# Shaping an antibody Fv against a DUF3127 protein

A phenylalanine on one strand of the target, a DUF3127 domain-containing protein from Bacteroidota, lay where the heavy-chain loops of the starting antibody converged. All structures and binding outcomes here are predictions drawn from modelled interfaces, not measurements.

Target sequence: MEINGTLVSLLETNSGVGANGPWKKKTFVIETKDKFPKKVAITAWNEQADLADKLSSGSELKISFNLESREFNGKWYTDVKAWKIETFSGSAVSNENNDIPDFIPDETDPLPF

Starting design: VH: QVQLVQSGAEVKKPGSSVKVSCKASGGTIKDYKISWVRQAPGQGLEWMGWIFLFKDMLNYAQKFQGRVIITADESSNTAYMELNSLKSEDTAVYYCAKNSLDFGFSLSIERYNVIVIWGQGTMVTVSS VL: DIVLTQTPLSLPVSLGDQASISCRSSQSLLSSFGTNALHWYLQKPGQSPKLLIYKASNRYSGVPDRFSGSGSGTDFTLKISRVEAEDLGVYFCSQNLKDNVYTFGAGTKLELK

The two are predicted to dock like this:
Amino acid sequence: MEINGTLVSLLETNSGVGANGPWKKKTFVIETKDKFPKKVAITAWNEQADLADKLSSGSELKISFNLESREFNGKWYTDVKAWKIETFSGSAVSNENNDIPDFIPDETDPLPF
Amino acid sequence: QVQLVQSGAEVKKPGSSVKVSCKASGGTIKDYKISWVRQAPGQGLEWMGWIFLFKDMLNYAQKFQGRVIITADESSNTAYMELNSLKSEDTAVYYCAKNSLDFGFSLSIERYNVIVIWGQGTMVTVSS
Amino acid sequence: DIVLTQTPLSLPVSLGDQASISCRSSQSLLSSFGTNALHWYLQKPGQSPKLLIYKASNRYSGVPDRFSGSGSGTDFTLKISRVEAEDLGVYFCSQNLKDNVYTFGAGTKLELK
Repeated sequence: MEINGTLVSLLETNSGVGANGPWKKKTFVIETKDKFPKKVAITAWNEQADLADKLSSGSELKISFNLESREFNGKWYTDVKAWKIETFSGSAVSNENNDIPDFIPDETDPLPF
Repeated sequence: QVQLVQSGAEVKKPGSSVKVSCKASGGTIKDYKISWVRQAPGQGLEWMGWIFLFKDMLNYAQKFQGRVIITADESSNTAYMELNSLKSEDTAVYYCAKNSLDFGFSLSIERYNVIVIWGQGTMVTVSS
Repeated sequence: DIVLTQTPLSLPVSLGDQASISCRSSQSLLSSFGTNALHWYLQKPGQSPKLLIYKASNRYSGVPDRFSGSGSGTDFTLKISRVEAEDLGVYFCSQNLKDNVYTFGAGTKLELK
């Protein structure tokens, strides 16, 4: 599956060293270029996370991804998992900002179970 | 109510290993991110690592990488922390603790992650 | 590593006093979600730490309203409006801005004069 969009924000990179060796995770948000633009959060692991770290805000991207859903505590969650990230040259330059994505949760949310 | 009950105090010699257990009740350990934190006498808190069986993920503090092994057993509902090559400076109370997690719209997005419920602690004394 | 500096390290009080404890971070704890990844714990003598405040300002369930947290970014404050005997112990701030790489402040001992 493929999606095209403009990079809106980069979220924190997470990394660690576990029983199965080093791991790295990067989540980033793109905006689609259709009639009704949507924000899509995309997760990249390991080598793909390294590539995602190098992205510039406002970059035009083509993301090849898999969808995976898992149930946790009675809720279904879907991950958009990138396996290939392509950039388009010549127009990817934009201001670097730590803008907060529109999907920021309510600050008064209780701790989960 | 989730509770974490740890194994009893241990006295160890330098160079040996210790394995502390942390049994959960009132919930399923697979669904928890379990952190291990230690406290030397009269000192502050030091995070050692966590395990999250649901995601098959581990993270070790760099200071303990190569000496610490964190595991969990779903069938016994128990997490374990093993610390190898013990030194006198490893004398501490060792805590297991459950994180409370909040996910965004996907499990890859942890909006915050807070240590909430602590075990009673296990004193490990390393002396010759 | 993100370093947390607590002040004071010792805070002698009389019962009924207002108490104020500071935690300063070596870098901003404001997440991409607009929440501060800073938490406050109380450890009473001979006991495990207990959560008081999460995400800088949210009281955990069962925590009296005499406890309040404030601050954002690098500077955070825990206040106790009227100190009671059960409030004596060591207060720790903690951060986990990146995925579960925890650090703790050195602690502030709240004790009777």

Numbering runs sequentially along each chain rather than by an antibody scheme. Binder residues are marked heavy or light, and each trial was compared with the incumbent, the best design up to that point.

## Trial 1: light T35R

Light T35R, applied to the starting design, yielded a binder predicted to be tighter. The threonine in CDR-L1 had made no lasting contact, whereas the arginine just reached target D106 and E107. A long, positive side chain plausibly suited this acidic loop. Elsewhere, heavy N59 gained a hydrogen bond to the backbone of target V17, while target D79 exchanged hydrogen bonds from heavy S106 and S108 for packing with heavy L107. The mutation was carried forward.

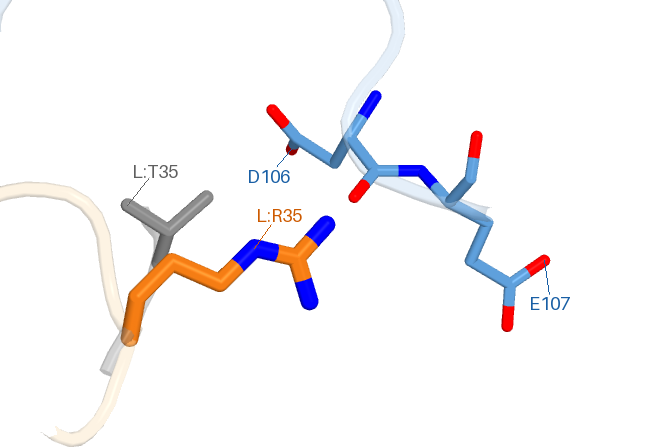
Light T35R near target D106 and E107, with the old side chain gray, the new one orange and target residues blue. The close-ups each come from a single predicted structure, whose polar contacts are dashed; only those that persist from model to model count as bonds in the text.

## Trial 2: heavy S108A and Y112R

Computed against the incumbent, heavy S108A with Y112R was negative for binding. In CDR-H3, the serine had hydrogen-bonded to target T43 and, through its backbone, to target K25; alanine retained only the packing on target T27. The arginine preserved the tyrosine's contacts with target L111 and P112 and added a salt bridge to target D109. Losing the serine hydroxyl may have outweighed that bridge, though neither mutation was tested alone. Both were discarded.

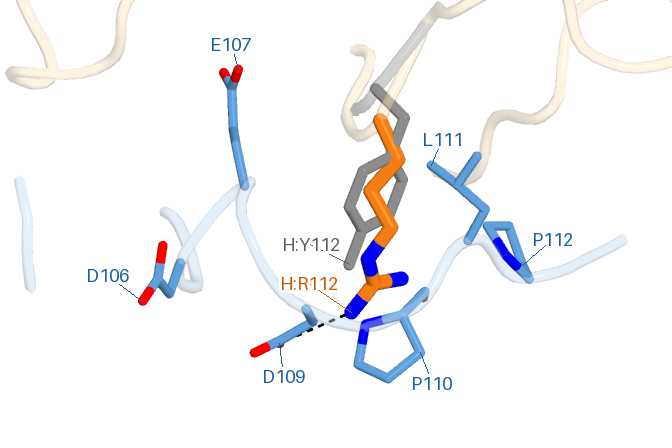
Heavy Y112R beside target D109, L111 and P112.

## Trial 3: heavy L107Q and R111K

Heavy L107Q with R111K was a large predicted loss for binding. Within CDR-H3, the leucine had rested against target R70, Y77 and D79, while the arginine had no stable partner. The variant could not be placed reliably, so its contacts were unknown. A polar amide may have been a poor substitute for leucine's hydrophobic surface. The incumbent stood.

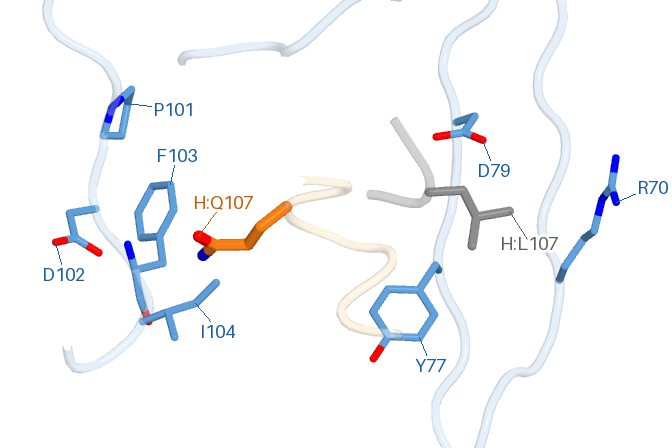
Heavy L107Q, laid onto the earlier design's pose, near target R70, Y77 and D79.

## Trial 4: heavy M57L and light D99N

With heavy M57L and light D99N present, the binder's hold was predicted to tighten. Leucine in CDR-H2 lay against target W23 and W45, as methionine had. In CDR-L3, asparagine gave up the aspartate's hydrogen bonds to target S15. These contacts did not explain the gain, although a less flexible side chain against the tryptophans, or less negative charge facing an acidic target, might have helped. Both mutations joined the incumbent.

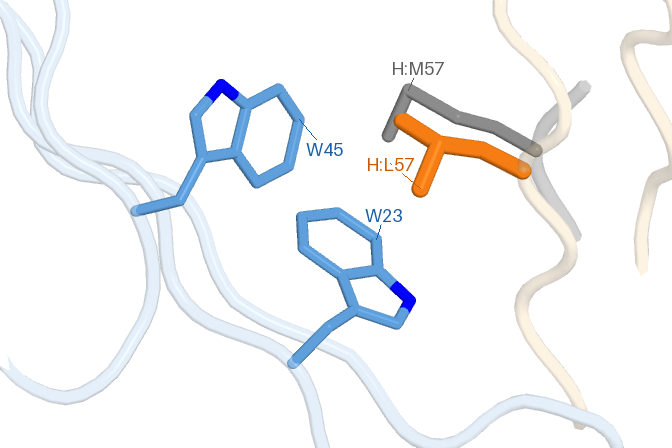
Heavy M57L beside target W23 and W45.

## Trial 5: heavy F105P and Y112F

Assessed with heavy F105P and Y112F, the binder underperformed the incumbent in predicted binding. Proline abandoned the phenylalanine's packing on target A41 and F103 and only grazed target Y77 and T78. Farther along CDR-H3, heavy F112 stayed on target L111 and P112 but lacked the backbone hydrogen bond to target E107. Packing around target F113 also disappeared. Together these losses probably outweighed a new salt bridge between heavy R111 and target D109, and the pair was dropped.

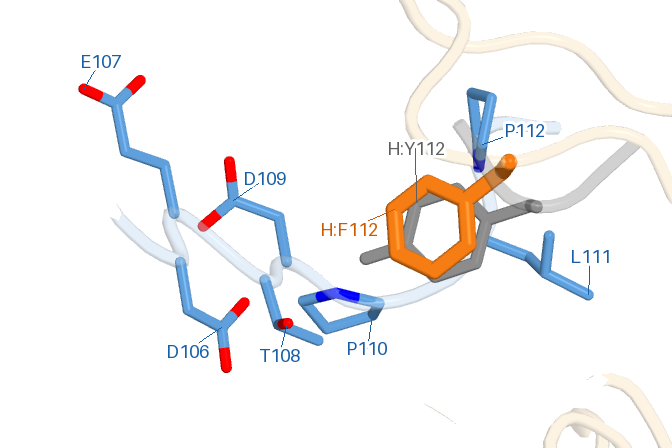
Heavy Y112F along the target loop from D106 to P112.

## Trial 6: heavy G104D and light Y54H

The modelled verdict on heavy G104D with light Y54H was a probable loss in affinity. The CDR-H3 glycine had brushed target Y77, but aspartate found no steady partner. The framework histidine still met target L111, as tyrosine had. The pose shifted, however, and heavy F52 and F103 both left target F72, suggesting a cost in aromatic packing. Neither mutation was kept.

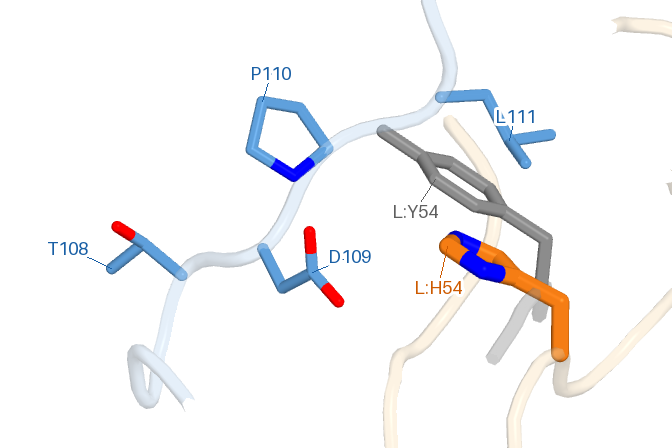
Light Y54H near target D109, P110 and L111.

## Trial 7: heavy W50F and L57I

Heavy W50F and L57I, applied to the incumbent, yielded a binder predicted to be looser. Both original CDR-H2 residues had pressed on target W23, and the leucine also reached target W45. The smaller phenylalanine lost contact, and isoleucine, which branches nearer the backbone, merely skimmed target W23. Reach and shape therefore seemed to matter beyond hydrophobicity alone. The incumbent was retained.

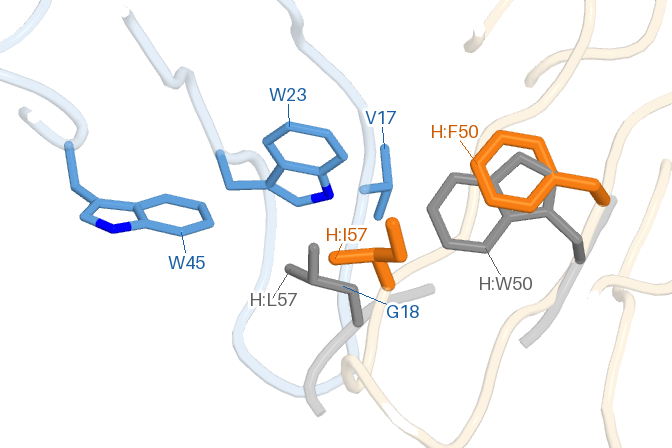
Heavy W50F and L57I with target W23 and W45.

## Trial 8: heavy F103V

Computed against the incumbent, heavy F103V was strongly negative for binding. Valine at this CDR-H3 position still touched target F72 and Y77, so the identity of the partners did not explain the loss. A small aliphatic group probably could not match the broad surface that a phenyl ring offered those aromatic neighbours. Because the mutation came alone, the loss could be assigned to it, and phenylalanine stayed.

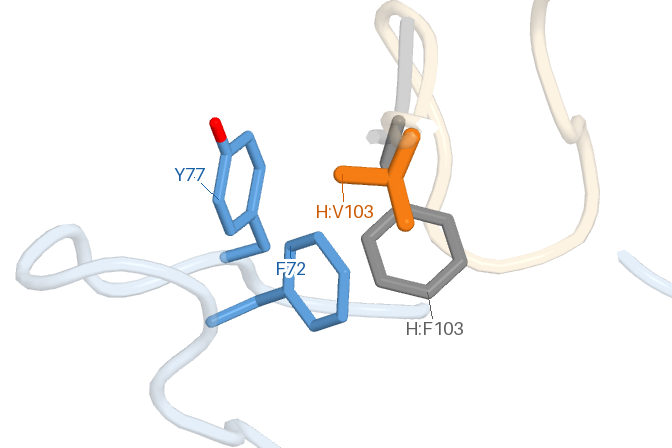
Heavy F103V beside target F72 and Y77.

## Trial 9: heavy L58F and S108F

Heavy L58F with S108F was a large loss for modelled binding. The CDR-H2 leucine had lain over target G18 and A19, and the CDR-H3 serine had fitted against target T27 and T43. No dependable pose emerged for the variant. Crowding by either ring was a possible cause, as was removal of the serine's hydrogen bond to target T43. Both mutations were set aside.

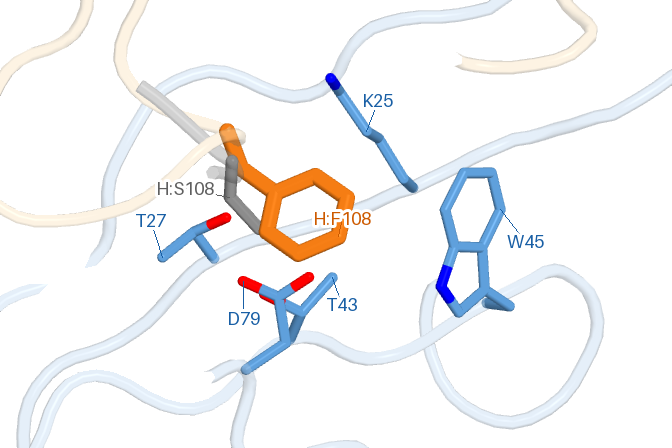
Heavy S108F among target K25, T27, T43, W45 and D79.

## Trial 10: heavy L107F and light R35E

Provided heavy L107F and light R35E were present, the binder's hold was expected to loosen. Phenylalanine kept the leucine's packing on target R70, Y77 and D79, but not its backbone hydrogen bond to the last. Glutamate lost the arginine's contact with target E107, and heavy Y112 lost its hydrogen bond there too. Repulsion from the acidic loop would agree with trial 1, although the charge reversal was not isolated. The incumbent remained.

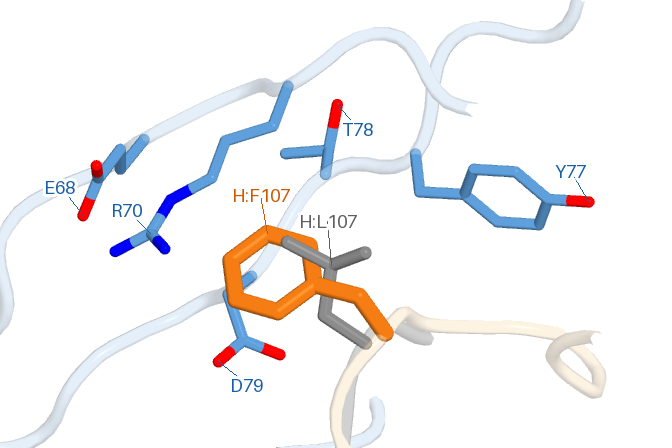
Heavy L107F beside target R70, Y77 and D79.

## Trial 11: heavy F103G and light Y60L

Assessed with heavy F103G and light Y60L, the binder fell far short of the incumbent in predicted binding. The mutations removed the ring facing target F72 and Y77 and the CDR-L2 ring on target L111. The resulting complex was too uncertain to interpret. Trial 8 suggested that losing heavy F103 could have sufficed, but the light mutation's share was unknown. Neither was adopted.

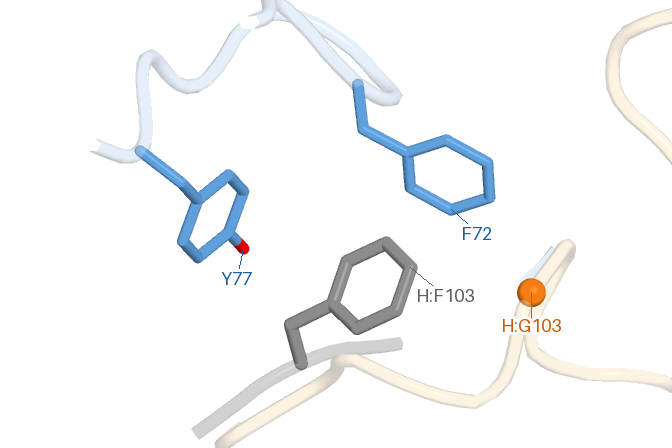
Heavy F103G, laid onto the earlier design's pose, with target F72 and Y77.

## Trial 12: heavy F103L and Y112L

The prediction for heavy F103L with Y112L pointed to a probable large loss in affinity. These CDR-H3 rings had served separate patches, the phenylalanine at target F72 and Y77 and the tyrosine at target E107, L111 and P112. The leucine variant found no convincing placement and was discarded. The result again fitted a need for an aromatic ring at heavy 103, without separating the two mutations.

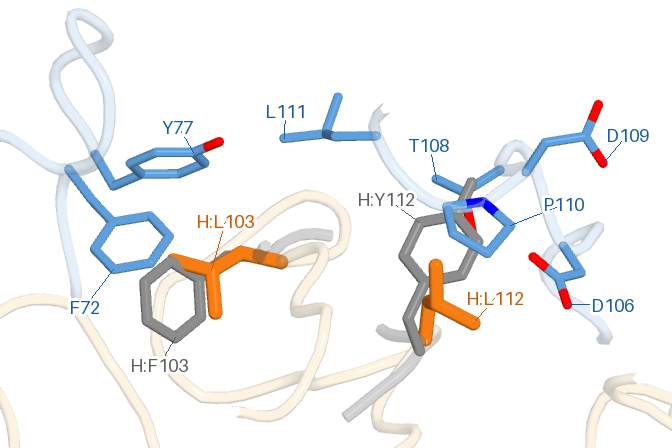
Heavy F103L and Y112L with target F72, Y77, D109 and L111.

## Trial 13: heavy E110M

Heavy E110M, applied alone, yielded a binder predicted to be far looser. The glutamate had made no persistent target contact, and the variant had no trustworthy pose, so contacts offered no explanation. The residue may have supported the conformation of CDR-H3. Glutamate was kept.

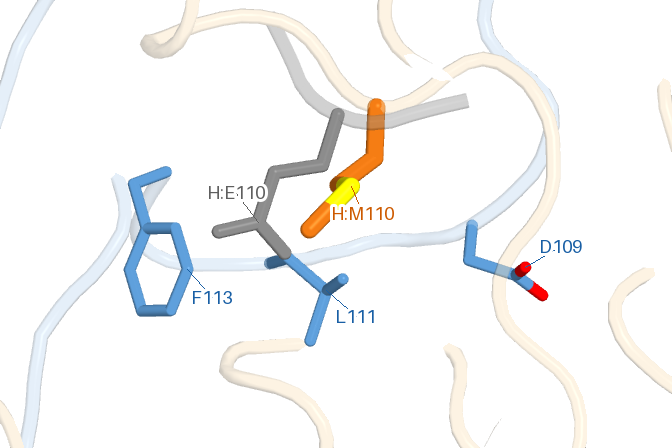
Heavy E110M with target D109, L111 and F113.

## Trial 14: heavy K55E and L58A

Computed against the incumbent, heavy K55E with L58A was positive for binding. The CDR-H2 lysine had sat near the like charge of target K25, whereas glutamate formed salt bridges with target K25 and R70. Alanine surrendered the leucine's packing on target G18 and A19 but kept the backbone hydrogen bond to target W23. Some packing on target F113 was also lost. Turning repulsion into attraction was the likeliest explanation, though the mutations were tested only together. Both were carried forward.

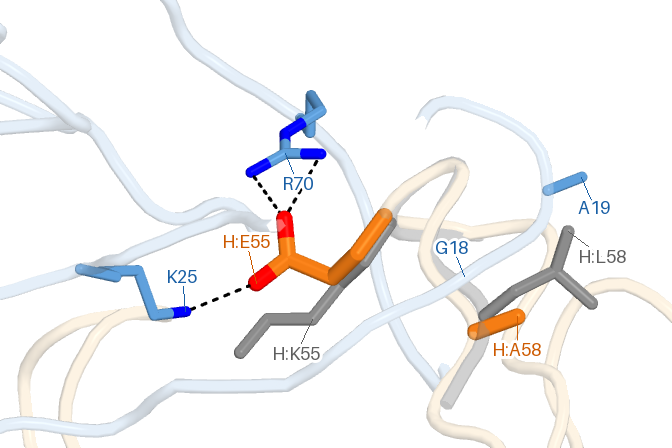
Heavy K55E and L58A with target K25, R70, G18 and A19.

## The final design

The best design came from trial 14 and combined heavy K55E, M57L and L58A with light T35R and D99N. Its predicted binding was far better than that of the start, and its interface was modelled with moderate confidence. In this model light N99 did hydrogen-bond to target S15, so the contact loss seen in trial 4 was not a fixed property of asparagine.

Final design: VH: QVQLVQSGAEVKKPGSSVKVSCKASGGTIKDYKISWVRQAPGQGLEWMGWIFLFEDLANYAQKFQGRVIITADESSNTAYMELNSLKSEDTAVYYCAKNSLDFGFSLSIERYNVIVIWGQGTMVTVSS VL: DIVLTQTPLSLPVSLGDQASISCRSSQSLLSSFGRNALHWYLQKPGQSPKLLIYKASNRYSGVPDRFSGSGSGTDFTLKISRVEAEDLGVYFCSQNLKNNVYTFGAGTKLELK

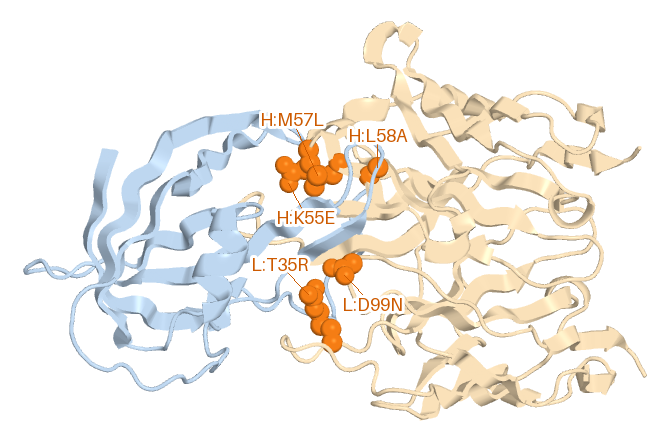
The final complex, with the target pale blue, the binder pale orange and side chains that differ from the start as orange spheres.

## What this target wants from a binder

The predictions favored well-fitted hydrophobic side chains on the target's aromatic patches. The clearest case was phenylalanine at heavy 103, against target F72 and Y77. Paired mutations also supported heavy W50 and L57 at the target's tryptophans, heavy L107 beside target Y77, heavy F105 on target A41 and F103, and heavy Y112 on target L111 and P112. A small hydroxyl-bearing residue appeared to suit heavy 108, next to target T43.

The preferred charge depended on location: positive at light 35, near target D106 and E107, and apparently negative at heavy 55, near target K25 and R70. The predictions disfavored designs that put like charges at those sites, trimmed the contacting rings or replaced heavy G104 with aspartate. They also favored keeping heavy E110, even though it had no steady contact with the target.